# Reading a minibinder's interface with a DUF3077 protein

The target is a DUF3077 domain-containing protein from Pseudomonas, possibly a single domain of it. The site spans helical surface and a connecting loop, and our binder has 92 residues.

Target sequence: MKLSASKGLEGRLPEDLLSVCATNATGVPIDAITAACSRVDAVLHLLMAQFNSGPDVERLSDSVIANVIWDVQGTVGLIRSLALHGDKSTYQLVHGAGK

Starting binder: SLAEAIAQAQFESISSEFEELLKNADELSESEVIFKLADIAALFLQLMRWNGAKPEFREGFNEVLAVLAERAKKNKDARIALKTLQQMHAAQ

Structure prediction before any mutation:
């Protein structure tokens, strides 16, 4: 898929990864961070359900569980990147506006 | 209201992720399809937990479960995911 010259999405990867540096706004991207936190919460509930069943209840295969864990790890990395973007853009406001 | 706008945006994002998964499912391993379906269903559950079980949220969750149910005929992980998600829904 071709990426158009979109406003603030220049770091978008080819298919399914949204680049954090794609925001075109200065400041902390709180809506994106909140959504990513909601995803982590949802997926952690799914993971905990694998351990709150009795010993006779089948568990998802190791490969599916590993993928779900990688989804959480990737989402935490996204949250960190969003926070660093907020820090970088806030730093520019402070140093660009004052002395 | 801002809370309603945020919930609607999340619903649309989750629905778009589901549609994209179905469009591309043939390019993914069965394990990848199943974990993505489970994650999407968990996202609908979270949306309902925070915002109430509006009809469209419940419909989205049920659509994901229907896809899982079809795959559960031939795949153990899909069967386990379906049962897990049904139990999580009943508990909330």
């Amino acid at each position: 898929m071709k990426l158009s010259a979109s406003k603030g999405l220049e770091g978008r990867l080819p298919e399914d990864l949204l680049s954090v540096c794609a925001t075109n706004a200065t400041g902390v991207p709180i809506d994106a961070i909140t959504a990513a936190c909601s995803r982590v919460d949802a997926v952690l509930h799914l993971l905990m359900a694998q351990f709150n069943s009795g010993p006779d209840v089948e568990r998802l295969s190791d490969s599916v569980i590993a993928n779900v864990i990688w989804d959480v790890q990737g989402t935490v990395g996204l949250i960190r990147s969003l926070a660093l973007h907020g820090d970088k853009s806030t730093y520019q406001l402070v140093h660009g506006a004052g002395k | 209201s801002l809370a309603e706008a945020i919930a609607q945006a999340q619903f649309e994002s989750i629905s778009s992720e589901f549609e994209e998964l179905l469009k591309n499912a043939d390019e993914l391993s069965e394990s990848e399809v199943i974990f993505k379906l489970a994650d999407i269903a968990a996202l609908f559950l979270q949306l309902m937990r925070w915002n109430g079980a509006k009809p469209e949220f419940r419909e989205g969750f049920n659509e994901v479960l229907a896809v899982l149910a079809e795959r559960a005929k031939k795949n153990k992980d899909a069967r386990i995911a379906l049962k897990t998600l049904q139990q999580m829904h009943a508990a909330q």

Binder helix 2 lies across target A42, V43 and V68. Helix 4 meets target L46 and the loop from E58 to S61, while helix 1 reaches target R39. Every structure and outcome here reflects a computer's prediction of the interface, not an experiment. Each step makes replacements in the best design so far and is judged against it.

## The centre of the site and its neighbours

Step 1. What does A42->Y do to binding?

Result: It greatly impairs predicted binding. Binder A42 rests against target A42, and with tyrosine the binder cannot be placed reliably. The helices probably sit too close here to admit a ring.

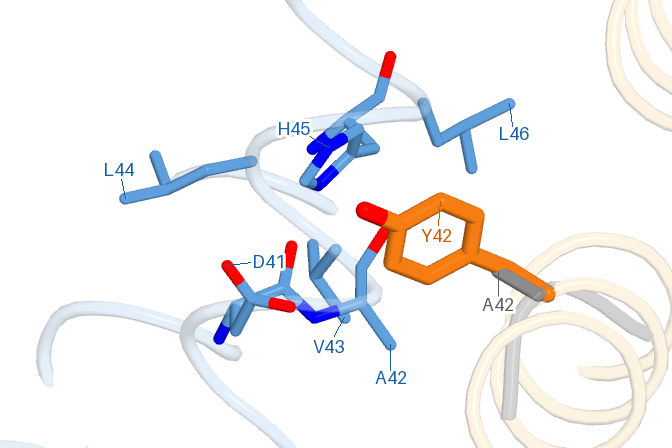
A42->Y laid onto the earlier pose near target A42 and H45, with the old side chain gray, the new one orange and target residues blue. Here and below, any dashes link polar atoms that lie close in one sampled model; the text follows the consensus of the predictions, so the two can differ.

Step 2. Does E17->W help or hurt?

Result: It hurts predicted binding. Binder E17 forms a salt bridge with target R39. Tryptophan lies against that arginine but offers no opposite charge, apparently a poor trade.

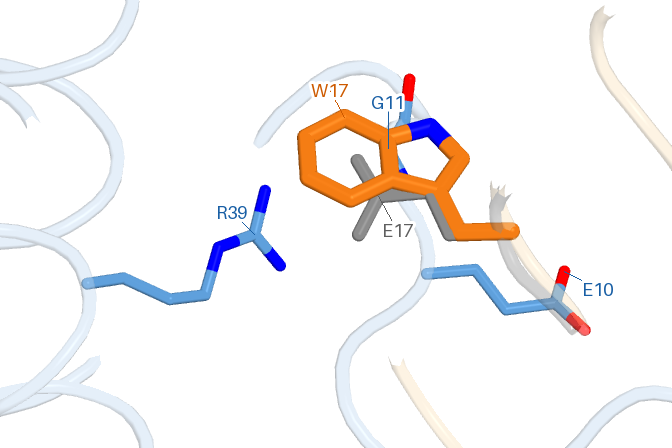
E17->W near target R39, with the old binder laid onto the new pose.

Step 3. Would R49->N/M88->Y be worth keeping?

Result: No, modelled binding declines. Binder position 49 loses its salt bridge to target D41. Where methionine touched target H45, L46 and A49, tyrosine meets only H45. The binder shifts, and its Q46 gains a hydrogen bond to the backbone of target S38. Either replacement could be responsible.

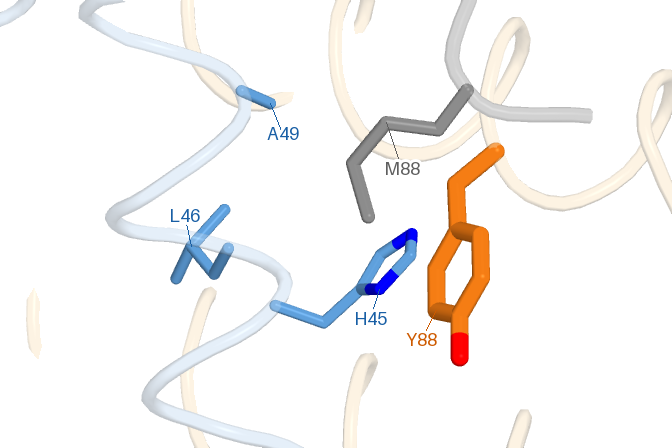
M88->Y beside target H45, L46 and A49.

## Along binder helices 2 and 4

Step 4. Would F35->W/L43->E tighten or loosen the grip?

Result: Likely neither, by the prediction. Tryptophan keeps target N67 and V68 and adds D71, while glutamate gives up target A42 and forms a salt bridge with R39. Binder W50 gains contact with target S38, but binder S31 loses its hydrogen bond to target S63. Gains and losses may cancel, and we keep the start.

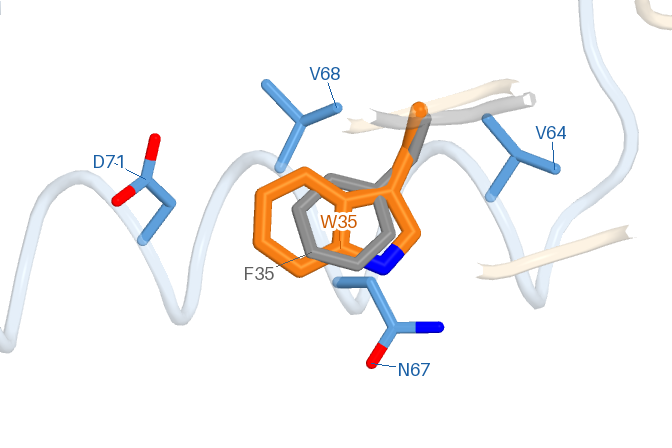
F35->W beside target N67, V68 and D71.

Step 5. How does F35->A/M88->L affect the favourability of binding?

Result: Computed favourability falls sharply. The original side chains cover separate target patches, around V68 and L46. With both changed, no dependable arrangement emerges, so contacts cannot tell us which replacement matters.

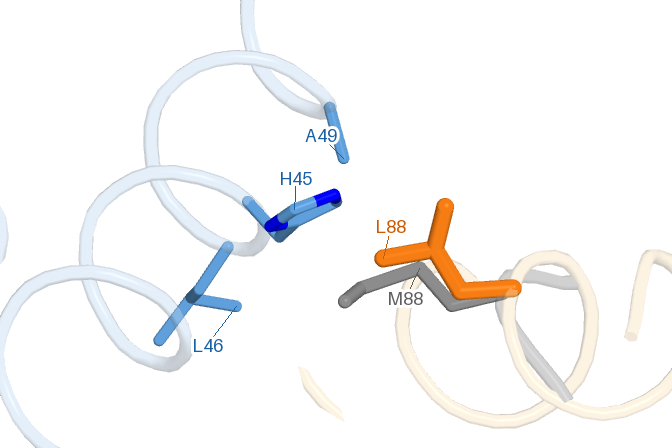
M88->L laid onto the earlier pose near target H45, L46 and A49.

Step 6. What does R49->Y/M88->Y do to binding?

Result: It severely impairs predicted binding, leaving the binder's placement uncertain. Tyrosine cannot replace arginine's charge opposite target D41, and may fit near target L46 less readily than flexible methionine. Again, the effects are not separated.

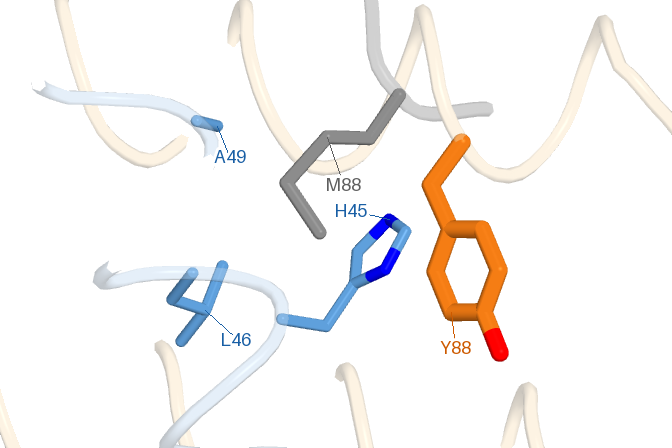
M88->Y with target H45, L46 and A49.

Step 7. Does F35->A alone help or hurt?

Result: It helps predicted binding greatly, and we carry it forward. Alanine keeps target N67 and lets go of V68. Binder S31 and I34 now settle against target S63 and V64, although binder K76 loses packing against target E58. Removing the ring plausibly lets helix 2 seat better. The contrast with step 5 suggests that M88->L is costly in this setting.

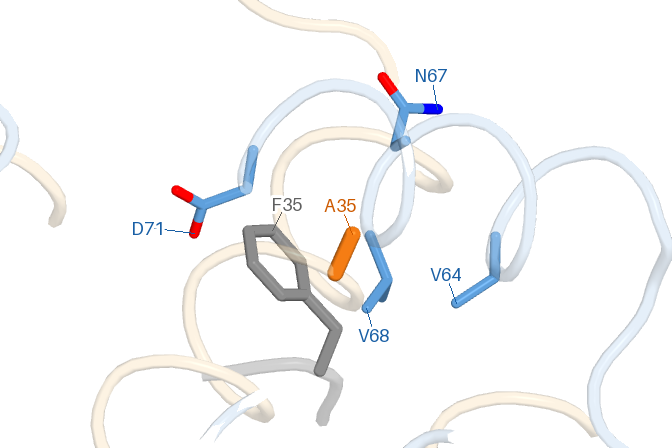
F35->A beside target V64, N67 and V68.

## The outer edges and the face around target S38

Step 8. Would I6->R/Q87->R be worth keeping?

Result: Yes, modelled binding improves, and both stay. Binder I6 only grazed target D31, whereas arginine makes a salt bridge. Binder position 87, previously without a steady partner, now brushes target S53 and V57, while binder R49 slips off target H45. The charge pair is an appealing explanation, but neither replacement is tested alone.

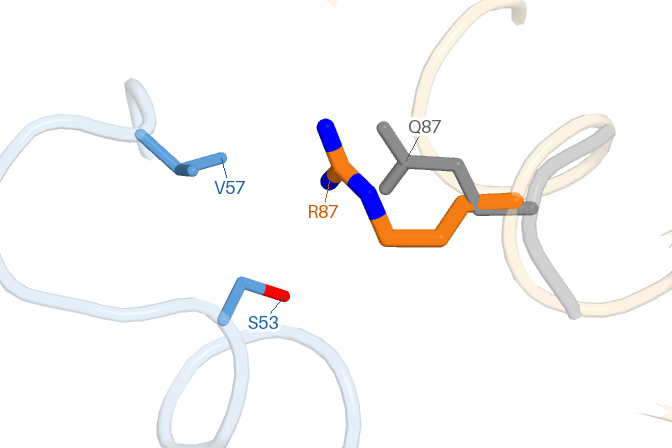
Q87->R near target S53 and V57.

Step 9. Would Q46->T tighten or loosen the grip?

Result: It is predicted to loosen it. In the best design so far, binder Q46 hydrogen-bonds to target D41 and the backbone of S38. Threonine retains only contact with target A42, probably being too short to reach those partners. Binder S31 also loses its hydrogen bond to target S63.

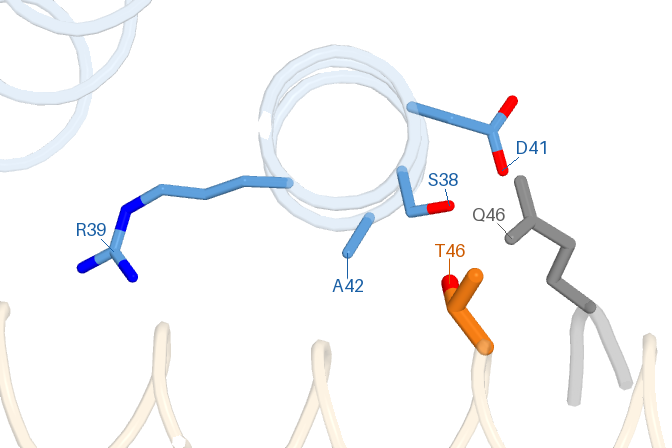
Q46->T beside target S38, D41 and A42.

Step 10. How does D39->I/W50->E affect the favourability of binding?

Result: Computed favourability rises, and both are carried forward. Binder D39 held a negative charge against nonpolar target V43 and acidic D71. Isoleucine keeps those contacts, removes the like-charge pairing and reaches target V68. Binder W50 scarcely met target D41; glutamate hydrogen-bonds to target S38, though its charge sits near D41.

Nearby, binder Q46 and R49 gain packing, while binder L43 leaves target A42 and Q46 loses its backbone hydrogen bond. A better match to the valines may explain the gain, but the credit belongs to the pair.

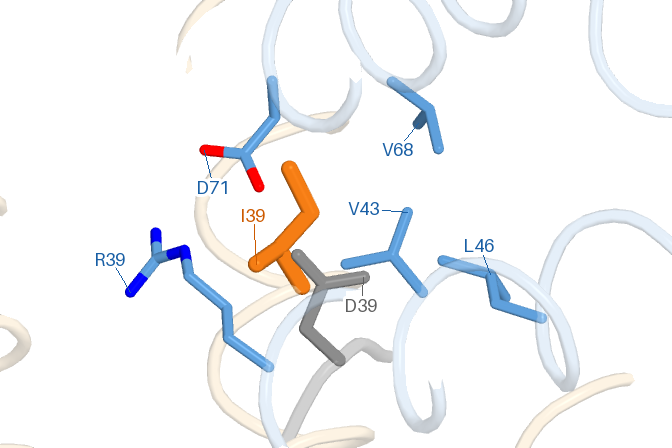
D39->I among target V43, V68 and D71.

## The flanks near target R39, H45 and N67

Step 11. What does L43->Q/M88->L do to binding?

Result: Predicted binding is about unchanged, so neither is adopted. Glutamine lies against target R39 as leucine did. Binder L88 keeps target A49 but loses H45 and L46. The contacts do not explain why leucine is tolerated here, unlike in step 5.

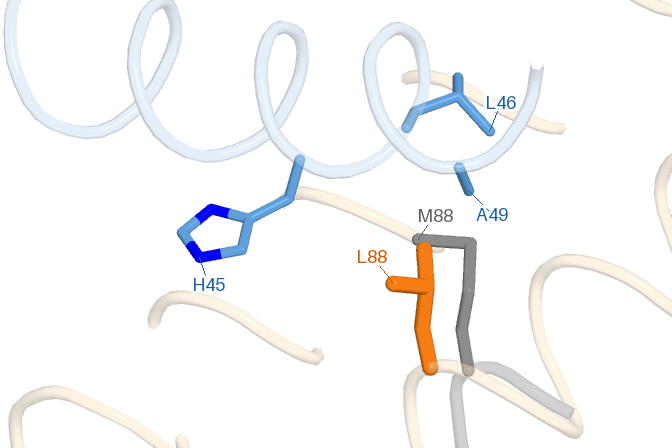
M88->L beside target H45, L46 and A49.

Step 12. Does E32->V/L43->Q help or hurt?

Result: Neither, in the prediction, and we leave it behind. Binder position 32 still only skims target N67, and binder position 43 still rests on target R39. These contacts seem undemanding about side-chain chemistry.

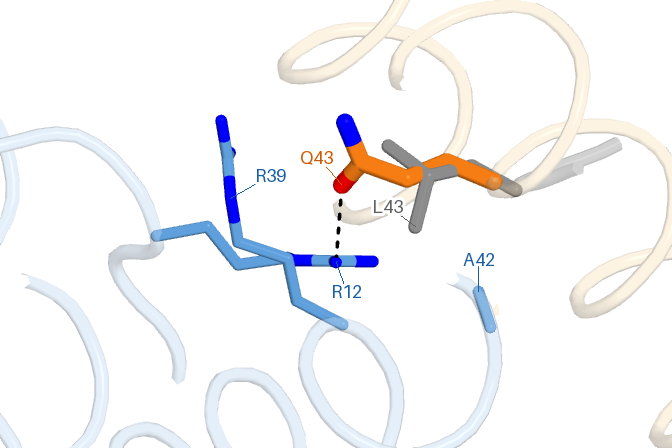
L43->Q near target R12, R39 and A42.

Step 13. Would S31->R/E32->D be worth keeping?

Result: Not especially; expected binding barely changes. Arginine loses serine's hydrogen bond to target S63, and binder I34 leaves target V64. Aspartate turns a glancing contact with target N67 into a hydrogen bond, perhaps compensating.

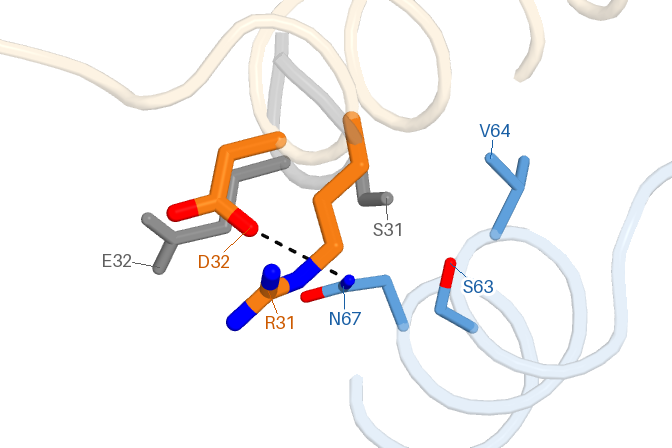
S31->R/E32->D beside target S63, V64 and N67.

Step 14. Would E17->Y/L43->W tighten or loosen the grip?

Result: Likely neither; the modelled grip is similar, and the pair is not kept. Binder position 17 trades its salt bridge for contact with target L13, while tryptophan stays on target R39. Binder Q10 and S13 now hydrogen-bond to that arginine, and binder E50 no longer crowds target D41. These adjustments may offset the loss of the bridge.

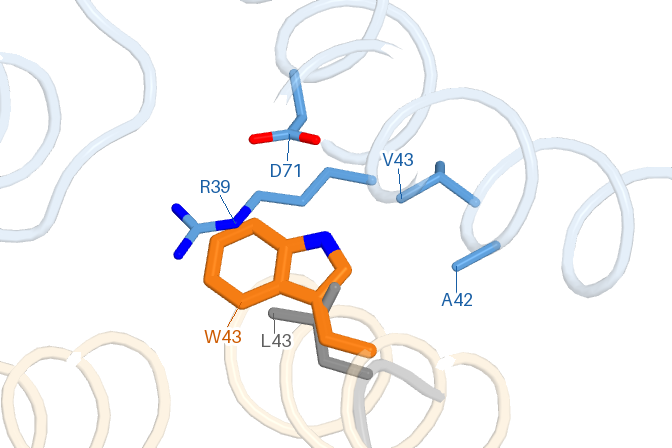
L43->W near target R39, A42 and V43.

Step 15. How does E17->Q/M88->L affect the favourability of binding?

Result: Computed favourability is essentially unaffected, and the best design so far stands. Glutamine holds target R39 by a hydrogen bond instead of a salt bridge, suggesting that a neutral polar partner can serve. Leucine touches target H45 and A49 but misses L46.

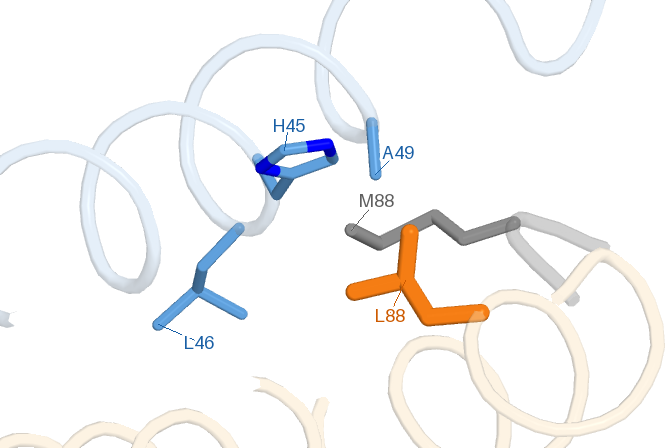
M88->L with target H45, L46 and A49.

## Along the target helix from A35 to V43

Step 16. What does Q10->Y/S13->K do to binding?

Result: It leaves predicted binding much the same and is not adopted. Tyrosine rests on target A35, which glutamine only brushed, and binder position 13 still lacks a steady partner. Binder R87 gains a hydrogen bond to target S53. Added contacts need not mean a better design.

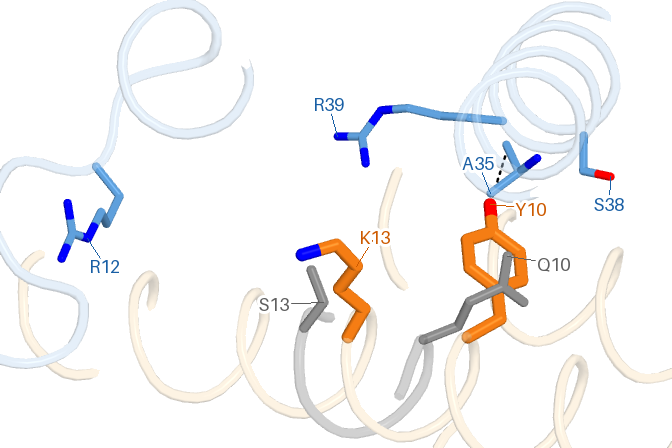
Q10->Y/S13->K near target A35, S38 and R39.

Step 17. Does I39->W/R87->K help or hurt?

Result: It hurts predicted binding badly, and neither is kept. Tryptophan retains target V43 and D71 but exchanges V68 for R39, hydrogen-bonding to its backbone. Lysine grazes target S53 and no longer reaches V57. The ring may be too bulky for the valine patch, though this step cannot isolate it.

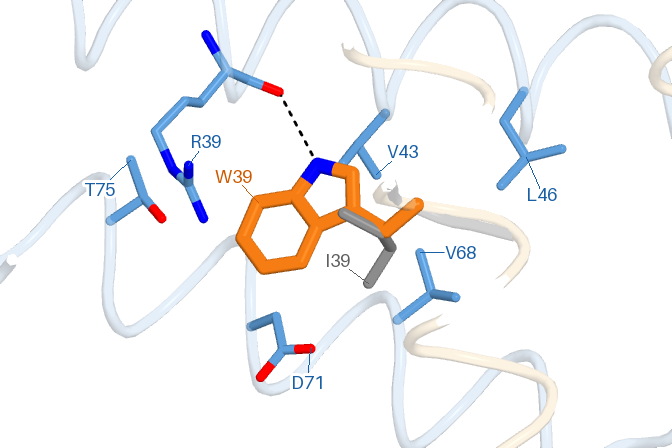
I39->W among target R39, V43, V68 and D71.

## The whole interface

The best design overall carries I6->R/F35->A/D39->I/W50->E/Q87->R and is predicted to bind far better than the start.

Final binder: SLAEARAQAQFESISSEFEELLKNADELSESEVIAKLAIIAALFLQLMRENGAKPEFREGFNEVLAVLAERAKKNKDARIALKTLQRMHAAQ

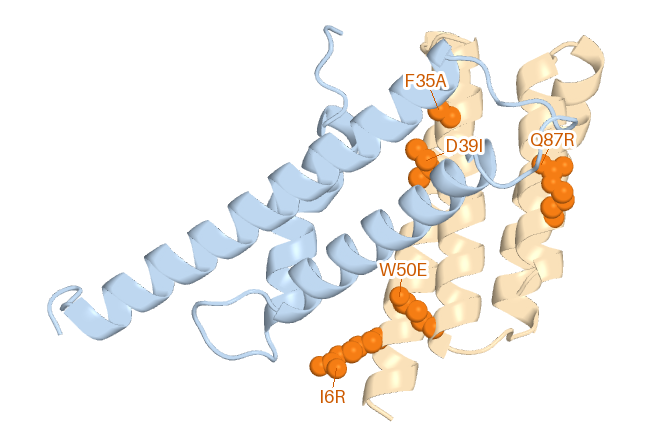
The final complex, with the target pale blue, the binder pale orange and side chains that differ from the start as orange spheres.

So what does this target want? On binder helix 2, the predictions favour small residues at 35 and 42, and a long polar glutamine at 46 to reach target D41. As pairs, they favour nonpolar binder I39 on target V43 and V68 with binder E50 at target S38, and binder R6 opposite target D31 with binder R87 near the loop.

They also favour giving target R39 a polar partner, such as binder E17, and retaining binder R49 and M88 near target H45. Binder K76 and R79 pair with target E58, binder D77 hydrogen-bonds to target S61, and binder I80 lies along the loop, although no step tests these positions. Binder positions 10, 13, 31, 32 and 43 look tolerant in the combinations tried.

The predictions argue against tyrosine at binder position 42, threonine at 46, tryptophan at 17 and an aromatic ring at 35. They also disfavour I39->W/R87->K, and M88->Y combined with the loss of binder R49. Leucine at binder position 88 calls for caution, since its effect depends on the rest of the design.